# Side chains at the interface of a minibinder and an ArsR-type protein

The target, an HTH arsR-type domain-containing protein from Thermoprotei: MSDDIYEALSSLDPVLRHPTRFAIITLLIVSGPQTEGDISKKLRISGGPLSTHIKRLVEAGYVEAKKYPTLRGPRTYIIVTEKGVKAYHEYVSLLERIVDKARRAREKEEKK

The starting design, a 72-residue minibinder: MSEDDKAIDFLEELLSSVKTQEDFHKLLSSESRERIREELAEILGGESDEEIDKAVDVLRNLVTIRFIRSLR

Predicted complex (target, then binder):
Amino acid sequence: MSDDIYEALSSLDPVLRHPTRFAIITLLIVSGPQTEGDISKKLRISGGPLSTHIKRLVEAGYVEAKKYPTLRGPRTYIIVTEKGVKAYHEYVSLLERIVDKARRAREKEEKK
Amino acid sequence: MSEDDKAIDFLEELLSSVKTQEDFHKLLSSESRERIREELAEILGGESDEEIDKAVDVLRNLVTIRFIRSLR
Repeated sequence: MSDDIYEALSSLDPVLRHPTRFAIITLLIVSGPQTEGDISKKLRISGGPLSTHIKRLVEAGYVEAKKYPTLRGPRTYIIVTEKGVKAYHEYVSLLERIVDKARRAREKEEKK
Repeated sequence: MSEDDKAIDFLEELLSSVKTQEDFHKLLSSESRERIREELAEILGGESDEEIDKAVDVLRNLVTIRFIRSLR
């Protein structure tokens, strides 16, 4: 494993690296604000584990929970913060670097 | 085949295997994690447990991006 890939792996944000939390924040980035019910349904994550992972994202400052009144009573939406957007994009850039390095090595060997 | 070639082939296999919400749910399971880890440990022989665990998470992260973007 090259030094560049090793450095990238060492830099991965452990809050975002967790596959469930990564799925949650990716969905919020792609689709905008969602309720916990929306997230649970779209990702098929049980409510208890989902609530725990959302709390971890809130603690990191990557998302926030906001209540809005609706005809059916208050509903809580999960929203990515500016810090969360920046952290997510930096994380994805590291993922792309890892894949790009491996693919360039593969292309070189195929030419020979 | 180099380790990088085998890892890329495995990533492509995972990307093509996750098409539905049910496939994605299985990808996040501990059972799938262990199967992916076993495959990567064999491909990346000699790496530490920590490095293999991070590589597992990277593969699942990449599949996650592909799947969620496809929900549109």

The binder met the target with three helices. Helix 1 lay along target Ala102, Arg103 and Arg106, and helix 2 reached target Pro19 and the stretch from Lys41 to Arg44. Helix 4 ran from target Tyr6 and Arg17 across a largely nonpolar surface that included Phe22, Ala23, Tyr91 and Leu95.

All structures and effects described here were predicted by computer, and none was measured. Each trial was compared with the parent, the best design up to that point.

## Around target Arg106 and Arg44

Trial 1 introduced D9E+E22W: a much worse binder, by prediction. In helix 1, Asp9 had formed a salt bridge with target Arg106, but the longer Glu9 found no lasting partner. In helix 2, Trp22 only grazed target Arg44, with which Glu22 had paired. Binder Glu12 also lost its bridge to target Arg103. Losing these charge pairs plausibly explained the decline, though the substitutions could not be judged separately.

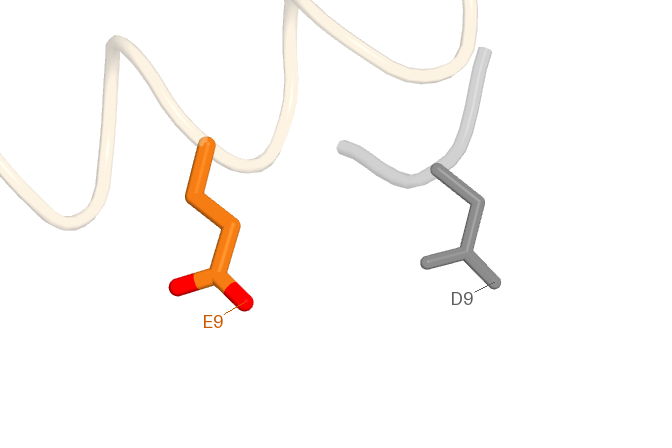
D9E, with the old binder laid onto the new pose and no target residue near enough to draw; close-ups show old side chains in gray, new ones in orange and target residues in blue. Only one of the repeated predictions is pictured each time, with dashes for its possible hydrogen bonds; some don't hold up in repeat predictions, and the text doesn't count them.

In trial 2, D9S+L71M produced tighter predicted binding than the parent. Ser9 only brushed target Arg106, but binder Glu12 now formed a salt bridge with that arginine. Near the end of helix 4, flexible Met71 rested against target Lys42, where Leu71 had made no consistent contact. Either change could have helped, and both were carried into the new parent.

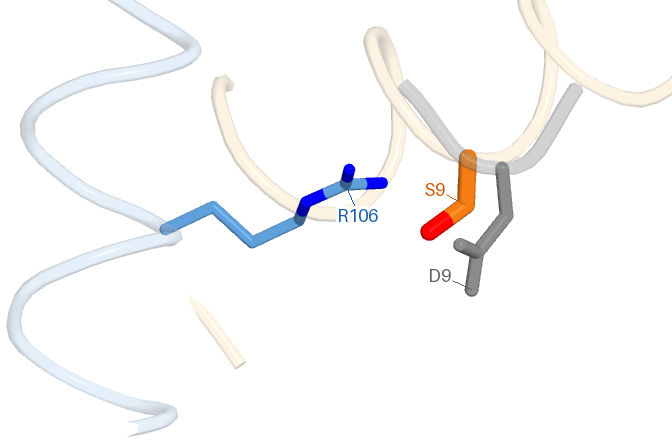
D9S beside target Arg106.

In trial 3, H25W+L62F seemed to leave modelled affinity lower. His25, in helix 2, had hydrogen-bonded to the backbone of target Arg44. Trp25 bonded to the backbone of target Lys42 instead and lay against Leu43 and Arg44. In helix 4, Phe62 kept the contact Leu62 had made with target Val99 but lost Leu95. Binder Phe24 and Ile68 also lost contacts, suggesting that the larger rings disturbed their neighbours.

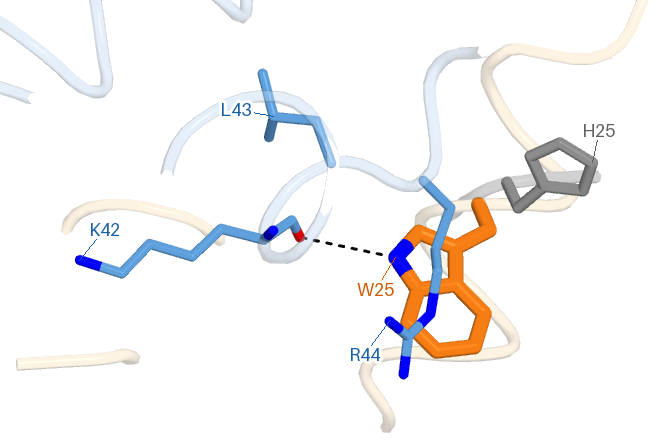
H25W with target Lys42, Leu43 and Arg44.

## Helix ends and the contact with target Pro19

With D5N+I68P in trial 4, predicted binding weakened sharply. Asn5 stayed against target Arg106 and added a hydrogen bond to Glu109. Binder Ile68, however, had nestled among target Ala23, Thr26, Leu27, Val30 and Leu43, and Pro68 held none of them. Proline also lacks the backbone NH that a helix needs for hydrogen bonding, making it the likelier cause.

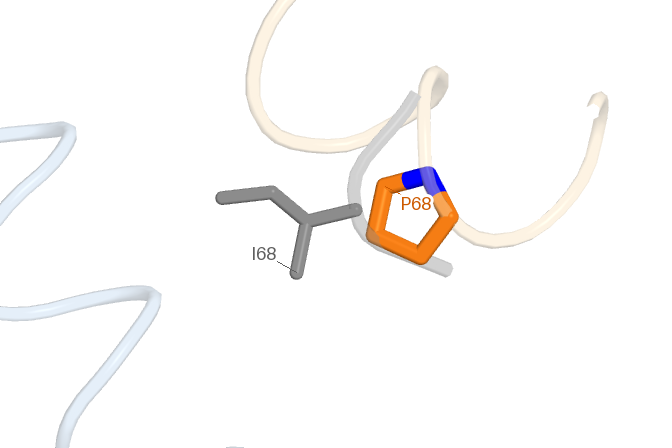
I68P, with the old binder laid onto the new pose and no target residue near enough to draw.

The complex bearing E3R+L28I, in trial 5, was likely looser than the parent's. Binder Glu3 had hydrogen-bonded to the backbone of target Met1, which Arg3 scarcely reached. In helix 2, Ile28 touched target Pro19 just as Leu28 had. The lost bond may have mattered, as may isoleucine's branching close to the backbone, which suits helices less well.

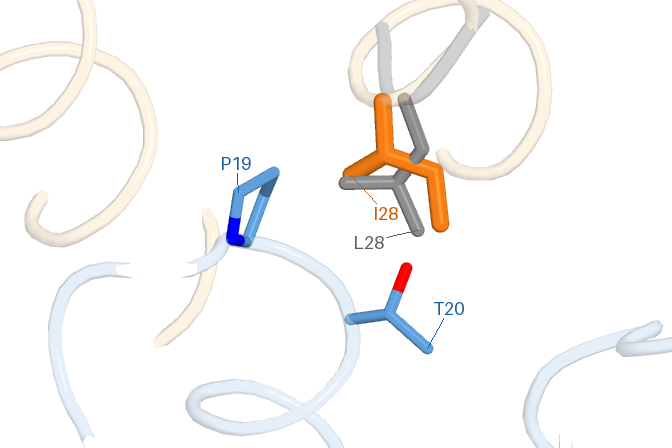
L28I beside target Pro19 and Thr20.

## The middle of helix 4

Trial 6 introduced D57W+N61T: a far worse binder in the prediction. Binder Asp57 had formed a salt bridge with target Arg17. Binder Asn61 had hydrogen-bonded to the Arg17 backbone and to target Tyr91, while touching Phe22 and Leu95. The variant could not be placed reliably on the target, so its contacts were unknown. Tryptophan lacks the charge for that bridge, and threonine may have been too short for those bonds.

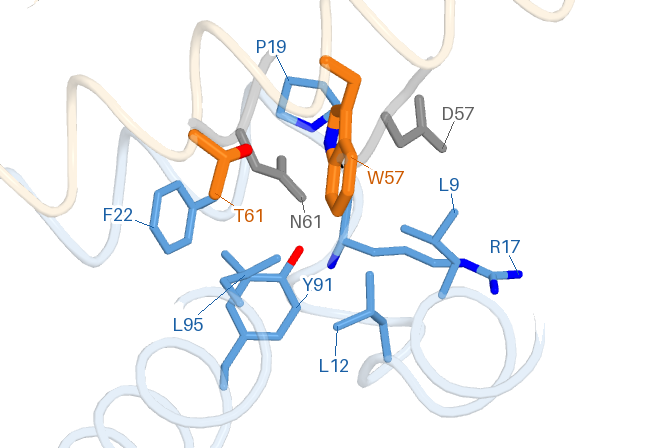
D57W+N61T, with target residues including Arg17, Phe22, Tyr91 and Leu95.

In trial 7, N61F alone produced far looser predicted binding, again without a trustworthy pose. Phenylalanine might seem suited to the surrounding target Phe22, Tyr91 and Leu95, but it is bulkier than asparagine and cannot replace its hydrogen bonds. The position apparently needed a compact amide that could satisfy polar groups within nonpolar surroundings.

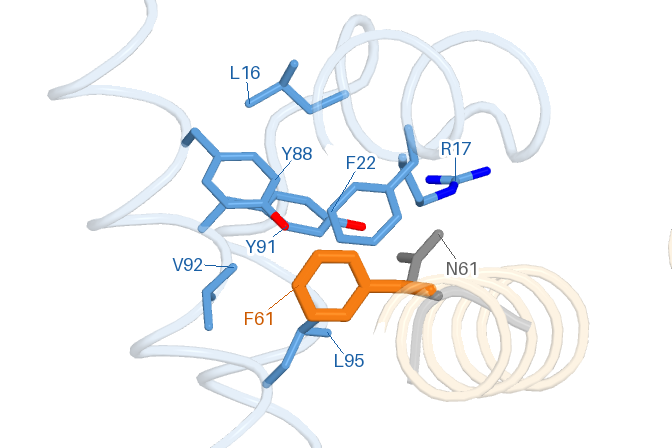
N61F laid onto the parent's pose, among target residues including Arg17, Phe22, Tyr91 and Leu95.

In trial 8, V58L+R60H appeared to lower computed affinity. Leu58 kept valine's contacts with target Leu95 and Ile98 and added Leu9, while His60 met target Pro19 as Arg60 had. Farther away, binder Asp4, Gln21 and Glu47 each lost a contact. The binder may have settled differently, but the local contacts did not explain the decline.

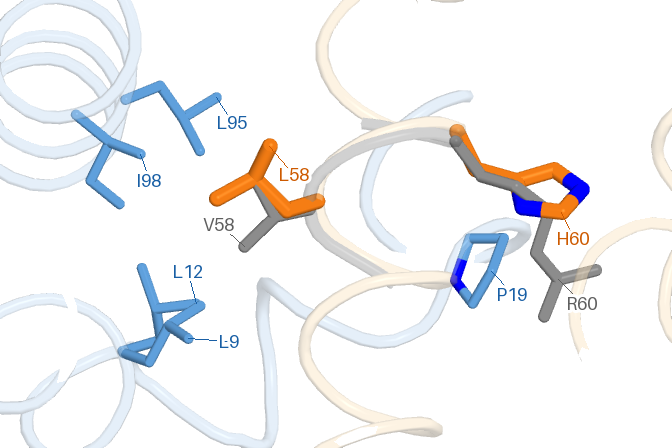
V58L+R60H with target Leu9, Leu12, Pro19, Leu95 and Ile98.

With K54L+T64A in trial 9, modelled binding weakened greatly. Leu54 retained the contacts of Lys54 with target Leu9 and Arg17, and removed a positive charge from beside that arginine. Ala64 kept target Phe22 but lost Ala23, which Thr64 had reached, and binder Ile65 lost target Val92. Shrinking the threonine may have left a gap.

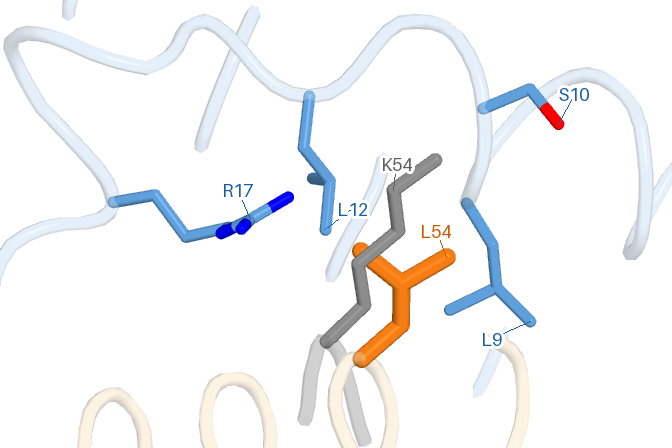
K54L with target Leu9, Ser10, Leu12 and Arg17.

The complex bearing L11T+T64N, in trial 10, was likely much looser than the parent's. In helix 1, Thr11 lost the faint touch Leu11 had made on target Val99. Asn64 kept target Phe22 and Ala23 and even added a hydrogen bond to the Pro19 backbone, but binder Asp4, Ile8 and Gln21 lost interactions. Threonine's branched shape may have fitted better than either alanine or asparagine, although neither was tested alone.

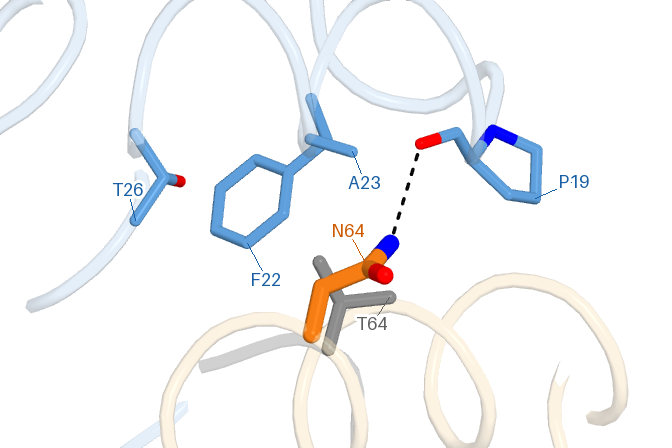
T64N with target Pro19, Phe22, Ala23 and Thr26.

## The loop at position 47 and helices 1 and 2

Trial 11 introduced E47Q: essentially no change in predicted binding. Glu47, in a binder loop, had leaned on target Met1, and neutral Gln47 made no persistent contact. Neither that contact nor the negative charge seemed to contribute much, and the parent was retained.

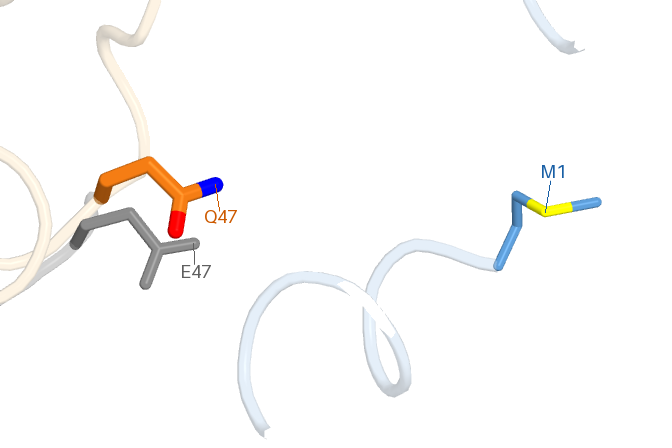
E47Q near target Met1.

In trial 12, L28K produced looser predicted binding. Lys28 gave up leucine's contact with target Pro19 and hydrogen-bonded to the backbone of target Leu43. Binder Phe24 lost target Ala23, and binder Ile68 lost Leu43. A charged side chain apparently could not replace leucine's nonpolar fit against the proline ring, even with a new bond.

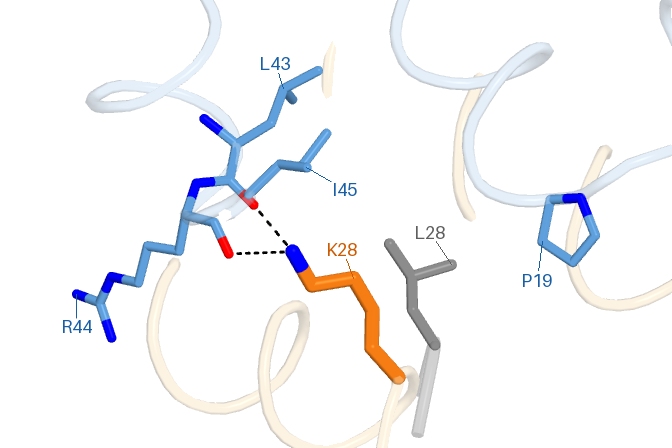
L28K with target Pro19, Leu43, Arg44 and Ile45.

In trial 13, D4E+L11F seemed to leave modelled affinity lower. Glu4 kept the contact Asp4 had made with target Ala102, added Ile5 and hydrogen-bonded to target Ser2. Phe11 lost leucine's light touch on target Val99. These contacts offered little explanation, though both replacements of binder Leu11 had now appeared in poorer designs.

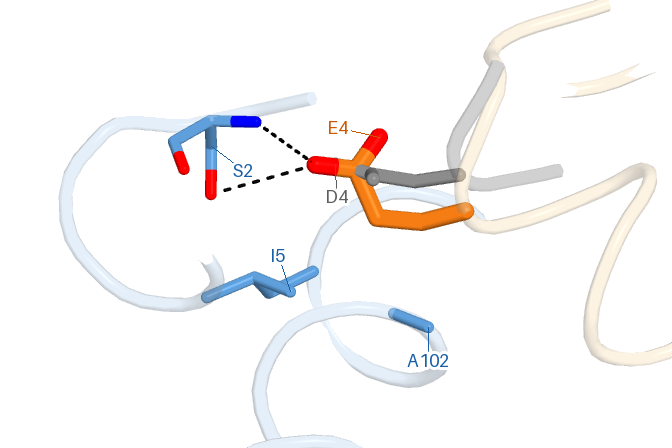
D4E with target Ser2, Ile5 and Ala102.

With D5A+E47R in trial 14, predicted binding improved. Ala5, a good helix former, lay against target Arg106 as Asp5 had. The long Arg47 left target Met1 to rest against Tyr6 and hydrogen-bond to it. Binder Ser2 gained hydrogen bonds to target Glu109, and binder Ser9 gained one to Arg106. Removing the charge at position 5 may have let helix 1 settle beside Glu109, but the credit could not be divided. Both substitutions entered the parent.

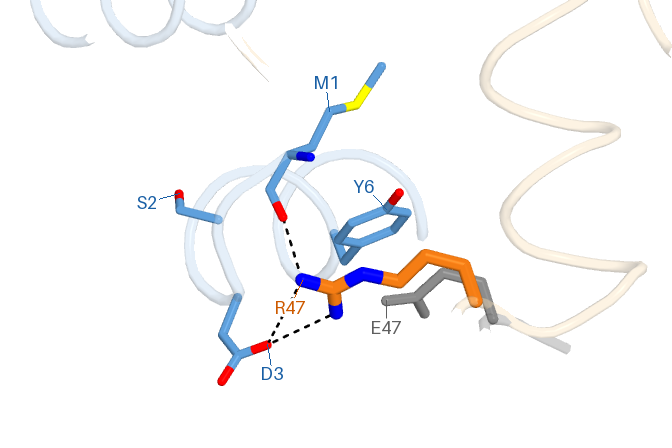
E47R with target Met1, Ser2, Asp3 and Tyr6.

## Around target Arg17 and Pro19

The complex bearing E3Q+K54L, in trial 15, was likely no different in strength from the parent, which was kept. Gln3 lost the marginal contacts of Glu3 with target Met1 and Tyr6. Leu54 touched target Leu12 in place of Leu9 and Arg17. This apparent tolerance of K54L pointed to T64A as the main problem in trial 9, although the parents differed.

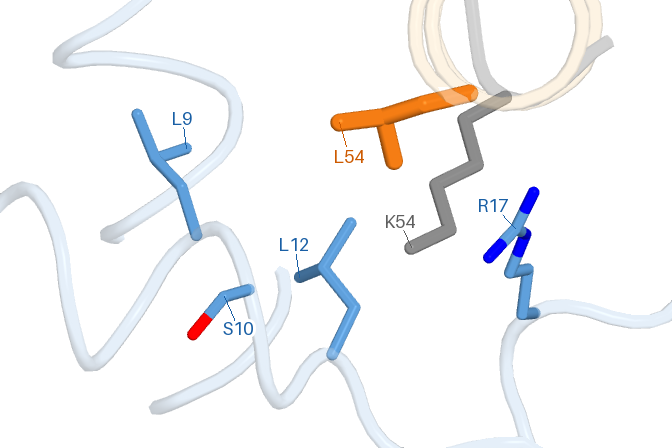
K54L with target Leu9, Ser10, Leu12 and Arg17.

Trial 16 introduced R60I: a better binder, by prediction. Ile60 lay against target Pro19, as Arg60 had, and binder Asp57 now reached that proline too, while binder Gln21 lost a hydrogen bond to target Arg44. A compact hydrocarbon side chain probably suited the proline ring better than a long, charged one. The substitution was carried forward.

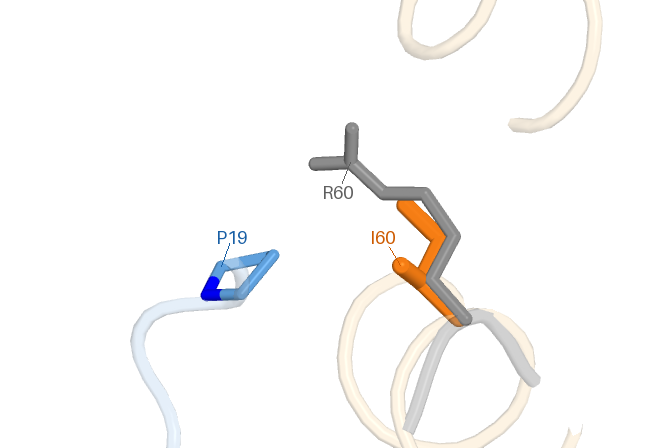
R60I beside target Pro19.

## What the target wants from a binder

The best design combined D5A+D9S+E47R+R60I+L71M. It was predicted to bind far better than the starting design, with a confidently modelled interface, although the contact between binder Arg47 and target Tyr6 did not persist in this model.

Its sequence: MSEDAKAISFLEELLSSVKTQEDFHKLLSSESRERIREELAEILGGRSDEEIDKAVDVLINLVTIRFIRSMR

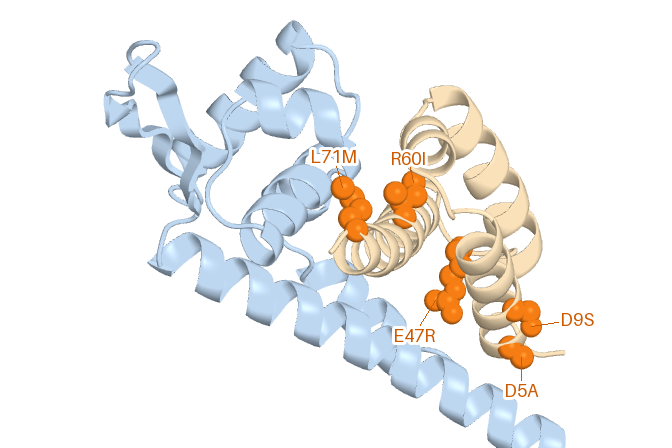
The whole final complex, with the target in pale blue, the binder in pale orange and side chains that differ from the start as orange spheres.

The predictions favored an interface carried by helix 4. Binder Asn61 supplied a compact amide for target Tyr91 and the Arg17 backbone, with binder Asp57 paired to the Arg17 side chain. Around it, binder Val58, Leu62, Thr64, Ile65 and Ile68 covered the nonpolar surface with modestly sized side chains. Target Pro19 favored aliphatic partners, leucine at binder position 28 and isoleucine at 60.

At the edges, the favored design paired binder Glu12 with target Arg106 and binder Glu22 with target Arg44. It also had small residues at positions 5 and 9, arginine at 47 and methionine at 71, though these four arrived only in pairs.

The clearest things to avoid were an aromatic ring at binder position 61 and lysine at 28. Paired trials also argued against proline at 68, replacing Thr64 or Leu11, and large rings at 22, 25, 57 or 62. An extra hydrogen bond was no guarantee of better predicted binding, particularly when existing contacts were lost along the way.